# Antibody contacts on a DUF6471 domain-containing protein

The target is a DUF6471 domain-containing protein from Pseudomonadota, and the sequence may be one domain of it.

Target sequence: MVDWYQVAGNVLRAELARQGISYRQLATLLAGIGVSETQRSIANKMSRGSFSFAFFLQCMRALGRMDFRVDLTDIS

Starting antibody, heavy and light variable domains: VH: EVQLVESGGDLVKPGGSLKLSCAASGFTFSSYLMSWVRQTPDKRLEWVATITQDGDDTYYPDSVKGRFTISRDNAKNTLYLQMSSLKSEDSAMYYCARIDYELFRAFGYWGQGTLVTVSA VL: DIVMTQSPSSLTVTAGEKVTMSCTSSQSDERSRYRNNFLTWYQQKPGQPPKVLIYWVSKRASGVPDRFTGSGSGTDFTLTISSVQAEDLAVYYCQNGDLLNPTFGGGTKLELK

The two are predicted to dock like this:
């Protein structure tokens, strides 16, 4: 049985890891685009994996992604 | 209107210290990330420091890390740069700059600058 | 640190001419390319601080005439002025948009004949 909350958290964590961005740095990057978040709130959202799609989009914008594609083929 | 006014630039000897100030008005200062950017005599622009809205996080390039400290007093609408162990390559016009989220993190407003000269 | 290289270092043109200048990022890895999407162009006129001309690679700041066009992706970016005016005399700087470690190009000085 797939834990879709864990999958969501893992997708976002993987992107941060690829870019070498800590949760504290992500909070700064989000502030740079007018989104107020704390390191603790981000950590909680990543742990639960139940963050909104709007939050995900904000993170992608703050990280400089102009597009994003999710491959669901191999999710287990 | 947004205004940023730098002060505290001076002539100092190598190894000396100097504290720059930037008085901000015309906007809610505590809502913005703030930076110092310098322009050297050859007209190159170099980012020097950034501080988050509440002052909890600061960022520096390696060239000044450990020698410069950015700080802010949100009650006084003032940004600071404490410089120590000054070198001749630190000679520059120092600008206070506001990071504008409407401009996708660009330095949207700059002051007129304050001149720092480091020479023997 | 990402090195931003601008060329040419200076240009002398006649009013009404089309001008193109380039800005190239030293790093091409995926992470650096995402940061470059915040690529900003500044205009600095004599005796003034820089001001934002173009942000997010191609978006014009408020009040910037539509003769100014930014373009590019990845590591290669250009600023184009379709018909140079006398008031465009300035140095133009590009900046990578890495909020945590921004760096500037060396500038392109535009002069009119």
């Amino acid at each position: 049985m797939v834990d879709w909350y864990q999958v969501a958290g893992n997708v976002l964590r993987a992107e941060l890891a690829r870019q070498g961005i800590s949760y504290r740095q992500l909070a700064t990057l989000l502030a740079g685009i007018g989104v107020s978040e704390t390191q603790r709130s981000i950590a909680n959202k990543m742990s639960r994996g139940s963050f909104s799609f709007a939050f995900f989009l904000q993170c992608m914008r703050a990280l400089g992604r102009m597009d994003f594609r999710v491959d669901l083929t191999d999710i287990s | 209107e947004v205004q940023l006014v730098e002060s505290g630039g001076d002539l100092v000897k190598p190894g000396g210290s100097l504290k720059l100030s930037c008085a901000a008005s015309g906007f809610t200062f505590s809502s913005y990330l703030m930076s110092w950017v310098r322009q050297t005599p050859d007209k190159r622009l170099e980012w020097v420091a950034t501080i988050t809205q509440d002052g909890d996080d600061t960022y520096y390039p390696d060239s000044v890390k450990g020698r410069f400290t950015i700080s802010r007093d949100n009650a006084k609408n003032t940004l600071y740069l404490q410089m120590s162990s000054l070198k001749s390559e630190d000679s520059a016009m120092y600008y206070c700059a506001r990071i504008d989220y409407e401009l996708f993190r660009a330095f949207g407003y700059w002051g007129q600058g304050t001149l720092v000269t480091v020479s023997a | 640190d990402i090195v931003m290289t601008q060329s040419p270092s200076s240009l002398t043109v006649t009013a009404g001419e089309k001008v193109t200048m380039s800005c190239t990022s030293s790093q091409s890895d995926e992470r650096s390319r995402y940061r470059n999407n915040f690529l900003t162009w500044y205009q600095q006129k004599p005796g003034q601080p820089p001001k934002v001309l173009i942000y997010w690679v191609s978006k014009r700041a408020s009040g910037v005439p539509d003769r100014f066009t930014g373009s590019g992706s990845g590591t290669d970016f250009t600023l184009t002025i379709s018909s140079v005016q006398a008031e465009d005399l300035a140095v133009y700087y590009c900046q990578n948009g890495d909020l945590l470690n921004p760096t500037f190009g060396g500038g392109t000085k535009l002069e009119l004949k």

Every structure and every binding outcome described here is computed by a prediction model; none has been measured in the laboratory. Residues are numbered sequentially along each chain.

## CDR-H1 with CDR-L3 and CDR-H3

The first candidate carries two substitutions in the starting design: heavy leucine 33 to valine, in CDR-H1, and light leucine 100 to serine, in CDR-L3. Heavy Leu33 rests against target Ala31, while light Leu100 sits against target Gln25, Thr28 and Leu29. Is this double variant predicted to bind the target more strongly?

Prediction: No, it appears to bind much more weakly, and the starting design remains the best design so far. The model finds no reliable placement for either new side chain, so there are no new contacts to read. A plausible reason is lost apolar bulk, since valine is smaller than leucine and serine is both smaller and polar. The two changes come together, so neither can be blamed alone.

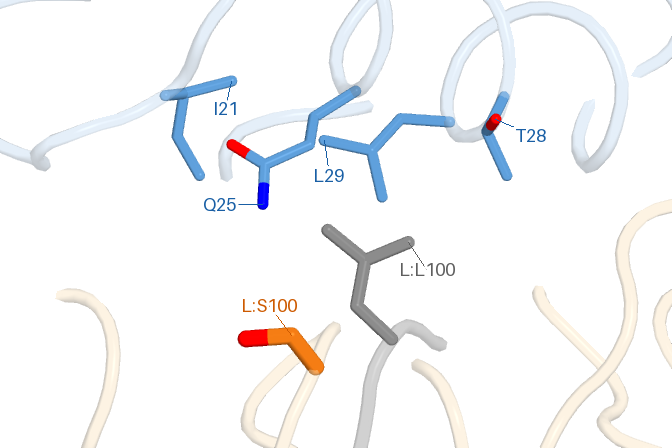
Close-up of light leucine 100 to serine near target Ile21, Gln25, Thr28 and Leu29, with the old side chain gray, the new one orange and the target's residues blue. These views use one predicted model apiece and draw its polar contacts as dashes; the description keeps to bonds found in a majority of the models.

The next candidate pairs heavy leucine 33 to lysine with heavy tyrosine 101 to aspartate, the latter in CDR-H3. Leu33 again starts against target Ala31, and Tyr101 lies over target Ile33 and Gly34. Does this variant represent an improvement in predicted binding to the target?

Prediction: No, a large regression, and the best design so far is unchanged. Neither Lys33 nor Asp101 has a trustworthy position in the model. Both substitutions bring charge to a surface that includes the apolar side chains of Ala31 and Ile33, which probably suits them poorly. How the loss divides between them is unknown.

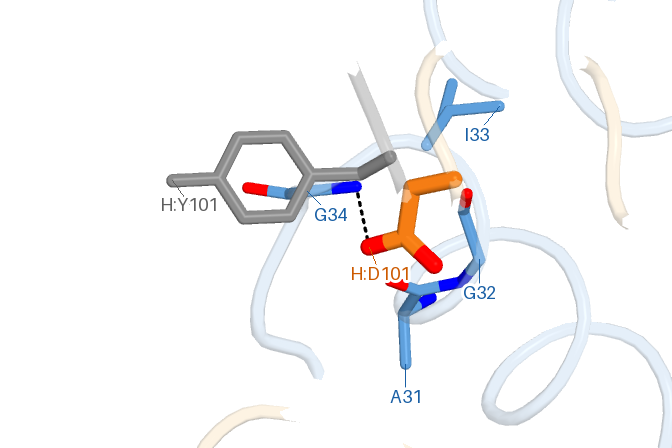
Close-up of heavy tyrosine 101 to aspartate near target Ala31, Gly32, Ile33 and Gly34.

## CDR-L1 and CDR-L2

This candidate has one substitution, light tyrosine 34 to glutamate, in CDR-L1. Tyr34 packs against target Gly64 and Arg65 and hydrogen-bonds to Arg65. Assess whether the substitution damages predicted binding to the target.

Prediction: It doesn't; binding is expected to improve, and this candidate becomes the best design so far. Glu34 keeps the packing on Gly64 and Arg65 and forms salt bridges with target Arg18 and Arg65. Nearby, the backbone of light Glu30 gains a hydrogen bond to Arg18, while light Arg31 loses one to the backbone of Gln19. The likely benefit is a negative charge placed between two arginines, which seems to outweigh the nearness of target Glu15, a like charge.

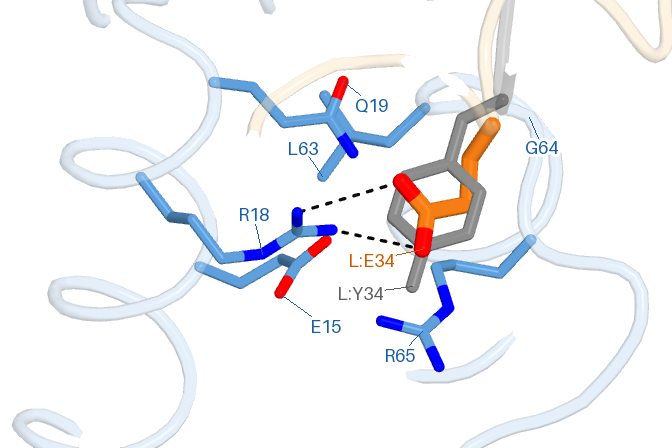
Close-up of light tyrosine 34 to glutamate near target Glu15, Arg18, Gln19, Leu63, Gly64 and Arg65.

With Glu34 in place, the next candidate changes light valine 57 to threonine, in CDR-L2. Val57 makes only marginal contact with target Met66. Can I order this variant without worrying about losing predicted binding?

Prediction: No, binding likely drops, so valine stays. Thr57 makes no lasting contact with the target, although light Arg35 gains a hydrogen bond to target Gln19. Threonine is close to valine in size but more polar, so it may be a poorer neighbor for the apolar Met66.

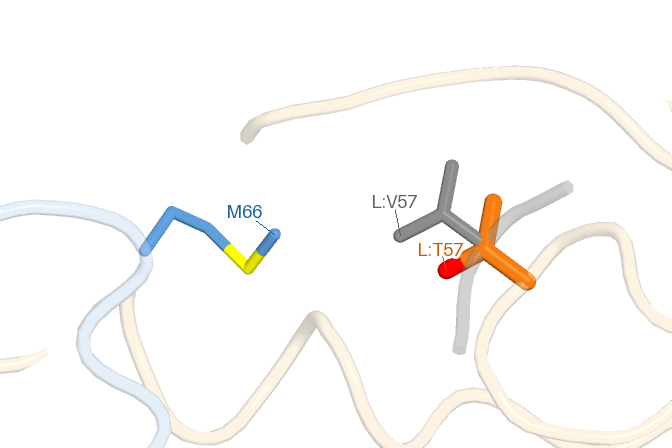
Close-up of light valine 57 to threonine near target Met66.

## CDR-H3

Two substitutions now fall in the same loop: heavy tyrosine 101 to histidine and heavy arginine 105 to glycine. Tyr101 packs on target Ile33 and Gly34. Arg105 packs on Gly32 and Ile33, and its side chain hydrogen-bonds to the backbone of Ala62. In which direction does this pair push predicted binding?

Prediction: Upward, and both changes are carried forward in the new best design so far. His101 keeps the contacts with Ile33 and Gly34, while Gly105 forms a backbone-to-backbone hydrogen bond with Gly32. On the light chain, Arg35 now hydrogen-bonds to target Gln19 and packs on Leu63, and Val57 packs on Met66. Removing the long arginine side chain may let the loop's backbone come closer to the target, but the gain belongs to the pair, not to either change.

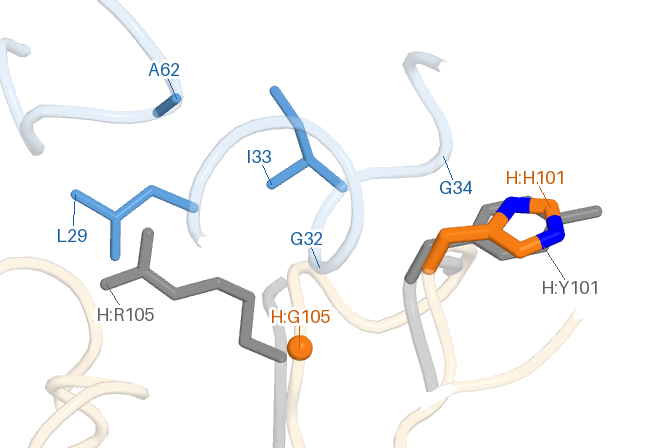
Close-up of heavy tyrosine 101 to histidine and heavy arginine 105 to glycine near target Leu29, Gly32, Ile33, Gly34 and Ala62.

## CDR-L1, alone and with CDR-H3

The next candidate combines light arginine 31 to isoleucine with light glutamate 34 to glutamine. Arg31 packs on target Arg18 and hydrogen-bonds to it and to the backbone of Ala17. Glu34 bridges Arg18 and Arg65, packs on Gly64 and Arg65, and lies near Glu15. How does this variant stack up against the best design so far on predicted binding?

Prediction: Behind it, so Arg31 and Glu34 both stay. Ile31 packs on Arg18 and Gln19 without the hydrogen bonds, and Gln34 hydrogen-bonds to Arg18 while still packing on Gly64 and Arg65. Light Arg35 also loses its contacts with Gln19 and Leu63. Glutamine has no charge with which to form salt bridges, a likely part of the loss, though the change at 31 may contribute too.

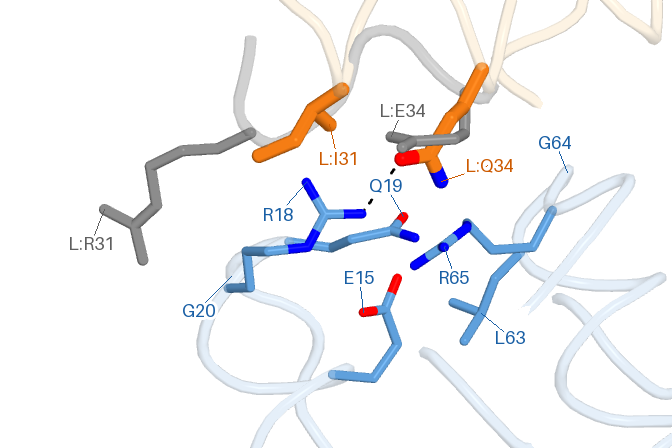
Close-up of light glutamate 34 to glutamine and light arginine 31 to isoleucine near target Glu15, Arg18, Gln19, Gly20, Leu63, Gly64 and Arg65.

Another candidate returns light glutamate 34 to tyrosine, now alongside His101 and Gly105 on the heavy chain. Glu34 still forms salt bridges with target Arg18 and Arg65. Is this variant predicted to bind the target more strongly?

Prediction: No, it appears to bind more weakly, and glutamate is kept. Tyr34 packs on Gln19, Gly64 and Arg65 and hydrogen-bonds to Arg65, but the salt bridges are gone, as is the hydrogen bond from the backbone of light Glu30 to Arg18. This is a single change, so it supports the inference that negative charge matters more here than an aromatic ring.

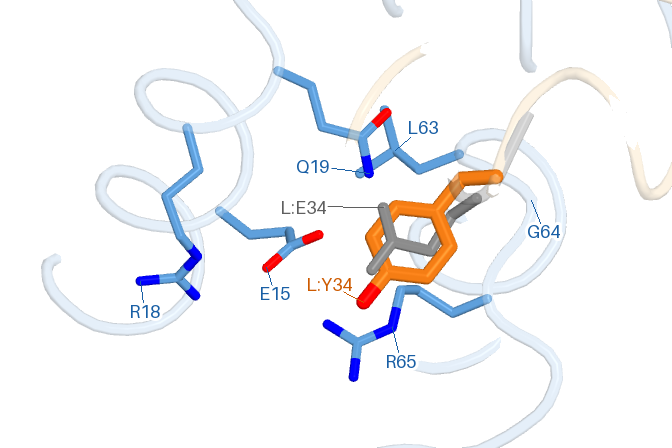
Close-up of light glutamate 34 to tyrosine near target Glu15, Arg18, Gln19, Leu63, Gly64 and Arg65.

Now light glutamate 34 to tryptophan is joined by light arginine 35 to methionine. Glu34 holds the same two arginines, and Arg35 hydrogen-bonds to target Gln19 and packs on Ile21 and Leu63. Does this variant represent an improvement in predicted binding to the target?

Prediction: No, a regression, and the best design so far stands. Trp34 packs on Gly64 and Arg65, and Met35 keeps only the contact with Leu63. Both substitutions replace a charged side chain with an uncharged one, which probably costs favorable polar contacts. Their separate shares cannot be told apart.

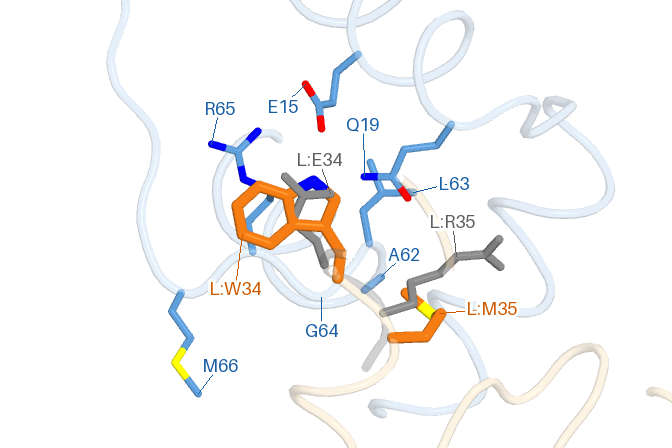
Close-up of light glutamate 34 to tryptophan and light arginine 35 to methionine near target Glu15, Gln19, Ala62, Leu63, Gly64, Arg65 and Met66.

The next pair spans both chains: heavy histidine 101 to asparagine and light glutamate 34 to aspartate. His101 packs on target Ile33 and Gly34, and Glu34 makes its salt bridges to Arg18 and Arg65. Assess whether this pair damages predicted binding to the target.

Prediction: It does; binding is expected to suffer badly, and neither change is kept. Yet Asn101 still packs on Ile33 and Gly34, and Asp34 retains both salt bridges and adds a hydrogen bond to Gln19. The losses lie elsewhere: the backbone hydrogen bond between heavy Gly105 and Gly32, and light-chain packing on Leu63 and Arg65. Aspartate's shorter side chain may be a less suitable fit, but the contacts do not fully explain so large a drop.

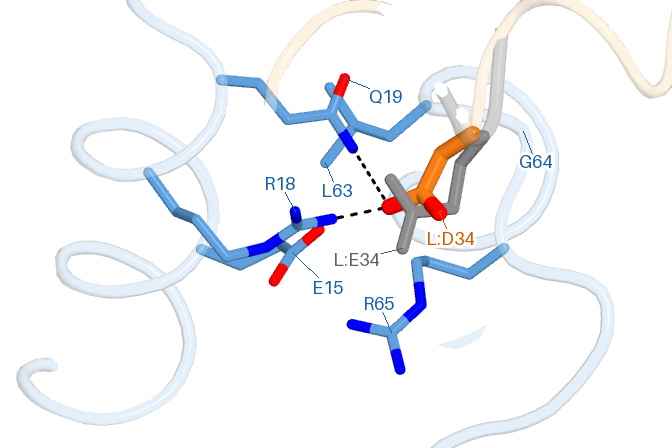
Close-up of light glutamate 34 to aspartate near target Glu15, Arg18, Gln19, Leu63, Gly64 and Arg65.

## CDR-H1 and CDR-H3

This candidate makes a single change, heavy leucine 33 to phenylalanine. Leu33 packs on target Ala31. Can I order it without worrying about losing predicted binding?

Prediction: No, binding likely drops by a large margin, and leucine remains. Phe33 touches Ala31 and also Thr28, so the direct contact actually grows. The larger aromatic ring may be too bulky for this spot, although the contacts alone do not show that.

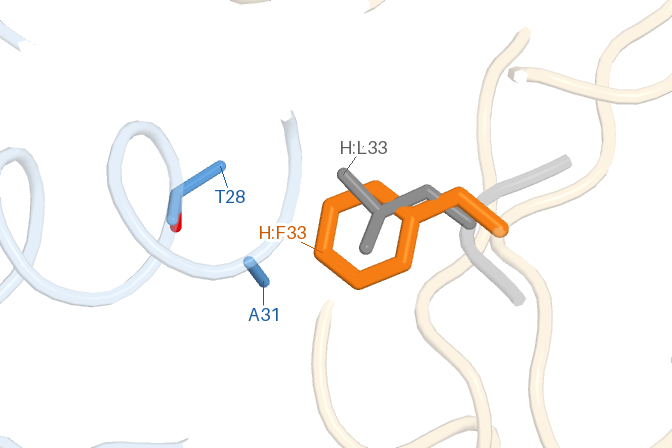
Close-up of heavy leucine 33 to phenylalanine near target Thr28 and Ala31.

Next comes heavy phenylalanine 104 to glutamate. Phe104 packs on target Arg61. In which direction does this substitution push predicted binding?

Prediction: Downward, and far, so Phe104 stays. The model gives no dependable position for Glu104, even though a negative charge might seem attractive beside an arginine. The aromatic bulk of phenylalanine is probably worth more here than that opposite charge.

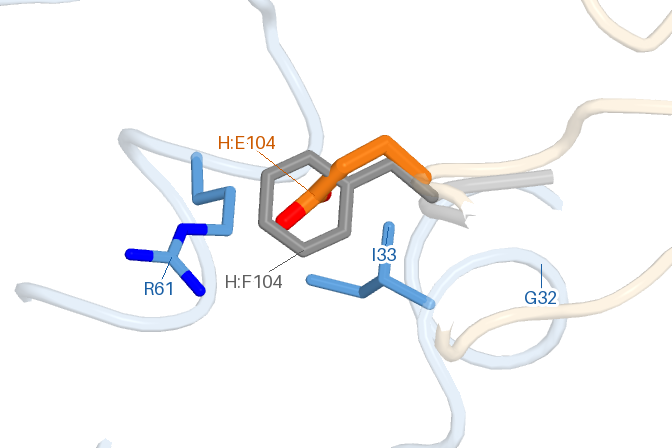
Close-up of heavy phenylalanine 104 to glutamate near target Gly32, Ile33 and Arg61, with the variant laid onto the earlier design's pose.

## CDR-L2 and CDR-L3

Here light valine 57 to isoleucine accompanies light leucine 100 to arginine. Val57 packs on target Met66, and Leu100 on target Gln25, Thr28 and Leu29. How does this variant stack up against the best design so far on predicted binding?

Prediction: Far behind it, and both original residues are retained. Neither replacement is placed with confidence. Arginine brings length and charge to a position where leucine offers compact apolar contact, a likely problem, but the isoleucine change is not tested apart from it.

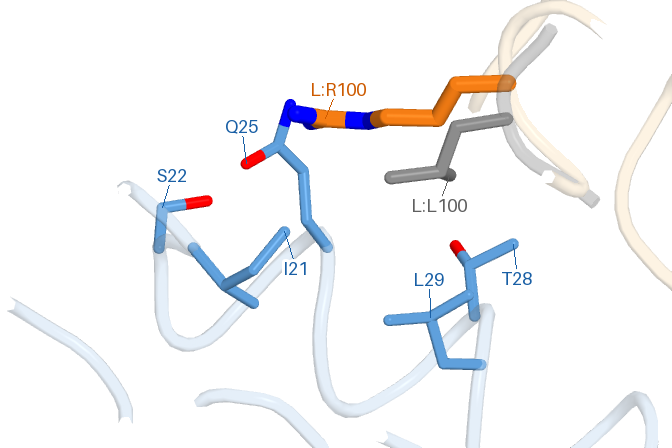
Close-up of light leucine 100 to arginine near target Ile21, Ser22, Gln25, Thr28 and Leu29, with the variant laid onto the earlier design's pose.

## CDR-H2

The substitution is heavy aspartate 57 to tryptophan. Asp57 packs on target Arg24 and forms a salt bridge with it. Is this variant predicted to bind the target more strongly?

Prediction: No, it appears to bind much more weakly, and aspartate is kept. No convincing position emerges for Trp57. The substitution removes the negative charge that pairs with Arg24, which is the simplest explanation for the loss.

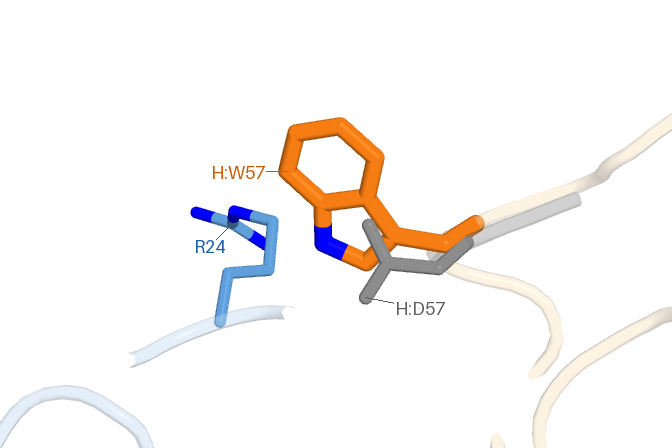
Close-up of heavy aspartate 57 to tryptophan near target Arg24, with the variant laid onto the earlier design's pose.

The same position now receives a smaller apolar residue: heavy aspartate 57 to leucine. The starting contact is again the salt bridge and packing on target Arg24. Does this variant represent an improvement in predicted binding to the target?

Prediction: No, a large regression, and Asp57 stays in the best design so far. Leu57 still packs on Arg24 but cannot form the salt bridge. Contact without charge appears insufficient, which is consistent with the tryptophan result.

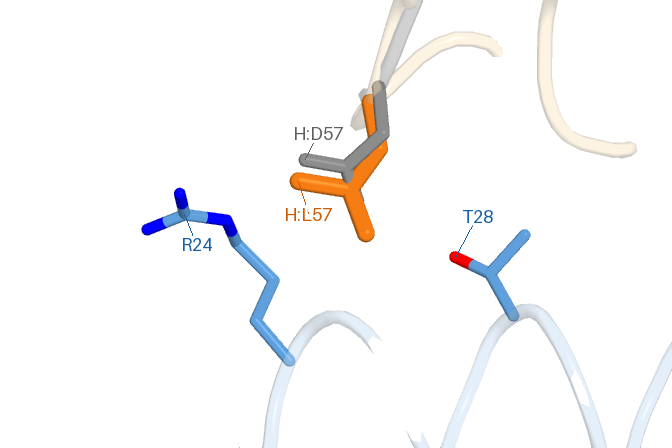
Close-up of heavy aspartate 57 to leucine near target Arg24 and Thr28.

## Pairs across several loops

This candidate joins heavy aspartate 100 to serine, in CDR-H3, with light leucine 99 to isoleucine, in CDR-L3. Asp100 only grazes target Gly32, whereas light Leu99 packs on target Thr28 and Leu29. Assess whether the pair damages predicted binding to the target.

Prediction: It doesn't; binding is expected to improve, and both changes enter the new best design so far. Ser100 still only grazes Gly32, and Ile99 packs on the same Thr28 and Leu29. Isoleucine preserves the apolar character of leucine, which may explain why the contact survives. The contacts do not explain the gain itself, nor which change brings it.

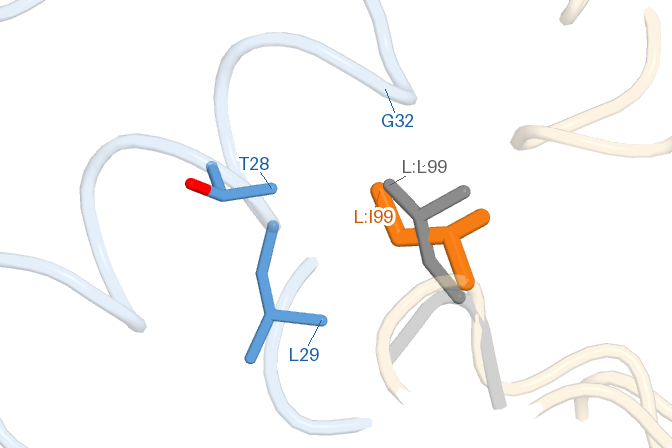
Close-up of light leucine 99 to isoleucine near target Thr28, Leu29 and Gly32.

Heavy tyrosine 59 to tryptophan, in CDR-H2, is tried with heavy phenylalanine 104 to proline. Tyr59 packs on target Thr28 and hydrogen-bonds to it; Phe104 packs on target Arg61. Can I order this variant without worrying about losing predicted binding?

Prediction: No, binding likely drops, and neither change is adopted. Trp59 keeps the hydrogen bond to Thr28 and spreads its packing onto Arg24 and Gln25. Pro104 packs on Ile33 instead of Arg61, and the backbone hydrogen bond between heavy Gly105 and Gly32 disappears. Loss of the aromatic ring at 104 may outweigh the wider contact at 59, but the pair leaves this unproven.

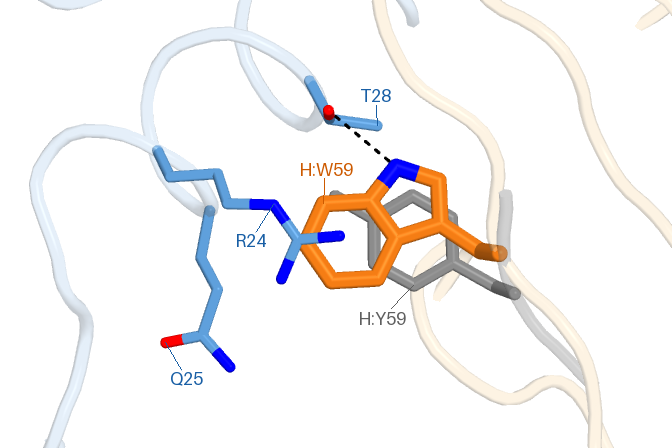
Close-up of heavy tyrosine 59 to tryptophan near target Arg24, Gln25 and Thr28.

One more pair combines heavy leucine 33 to glutamine with light phenylalanine 38 to proline, in CDR-L1. Leu33 packs on target Ala31, and Phe38 on target Ala62 and Gly64. In which direction does this pair push predicted binding?

Prediction: Sharply downward, so the best design so far is unchanged. Neither new residue is confidently placed. Glutamine is polar where leucine is apolar, and proline lacks phenylalanine's aromatic ring; either difference could plausibly hurt, and the pair does not separate them.

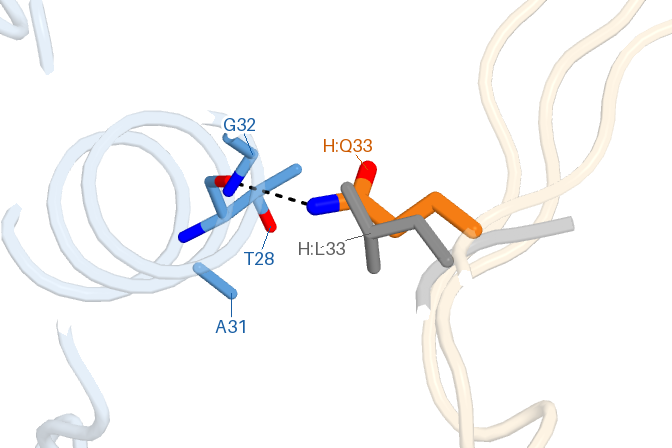
Close-up of heavy leucine 33 to glutamine near target Thr28, Ala31 and Gly32.

## The overall best design

The overall best is the candidate that introduced heavy Ser100 and light Ile99. It also carries light Glu34, heavy His101 and heavy Gly105, and its predicted binding is far better than that of the starting design.

Final antibody, heavy and light variable domains: VH: EVQLVESGGDLVKPGGSLKLSCAASGFTFSSYLMSWVRQTPDKRLEWVATITQDGDDTYYPDSVKGRFTISRDNAKNTLYLQMSSLKSEDSAMYYCARISHELFGAFGYWGQGTLVTVSA VL: DIVMTQSPSSLTVTAGEKVTMSCTSSQSDERSRERNNFLTWYQQKPGQPPKVLIYWVSKRASGVPDRFTGSGSGTDFTLTISSVQAEDLAVYYCQNGDILNPTFGGGTKLELK

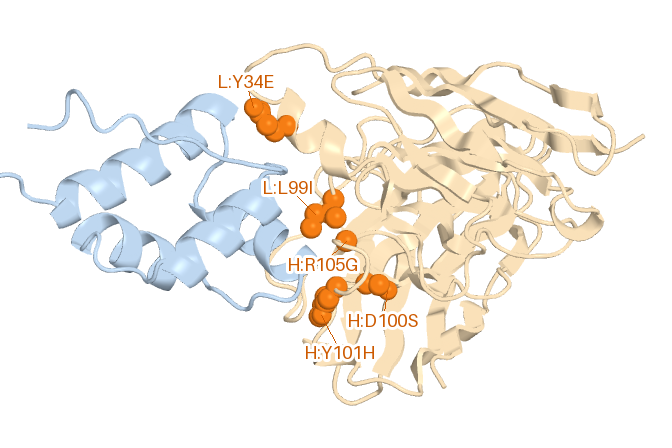
The whole final complex, with the target pale blue, the binder pale orange and the side chains that differ from the start shown as orange spheres.

## What this target wants from a binder

The predictions favor negative charge opposite the target's arginines. Heavy Asp57 is the clearest case: it pairs with Arg24, and both uncharged replacements, each tested alone, fare far worse. Light position 34 favors glutamate near Arg18 and Arg65. Exchanges with tyrosine in both directions support this, while the glutamine, tryptophan and aspartate results are clouded by partner changes. Charge is not a universal remedy, however, since glutamate at heavy 104, beside Arg61, is strongly disfavored.

Apolar side chains of the right size suit the surface around Thr28, Leu29 and Ala31. Heavy Leu33 is best left alone: phenylalanine fails by itself, and valine, lysine and glutamine all fail in pairs. Light Leu100 also looks worth keeping, though serine and arginine were tried only with other changes. Light position 99 accepts isoleucine within a favorable pair. Light Val57, near Met66, is favored over threonine, with isoleucine unresolved.

In CDR-H3, an aromatic residue at 104 is favored. Histidine at 101 and glycine at 105 work as a pair, with the glycine backbone meeting Gly32. Heavy Tyr59 and light Phe38 contribute contacts, but their replacements were never tested alone. What the predictions advise against most clearly is removing the charge at heavy 57, enlarging heavy 33, or trading the aromatic ring at heavy 104 for an acid.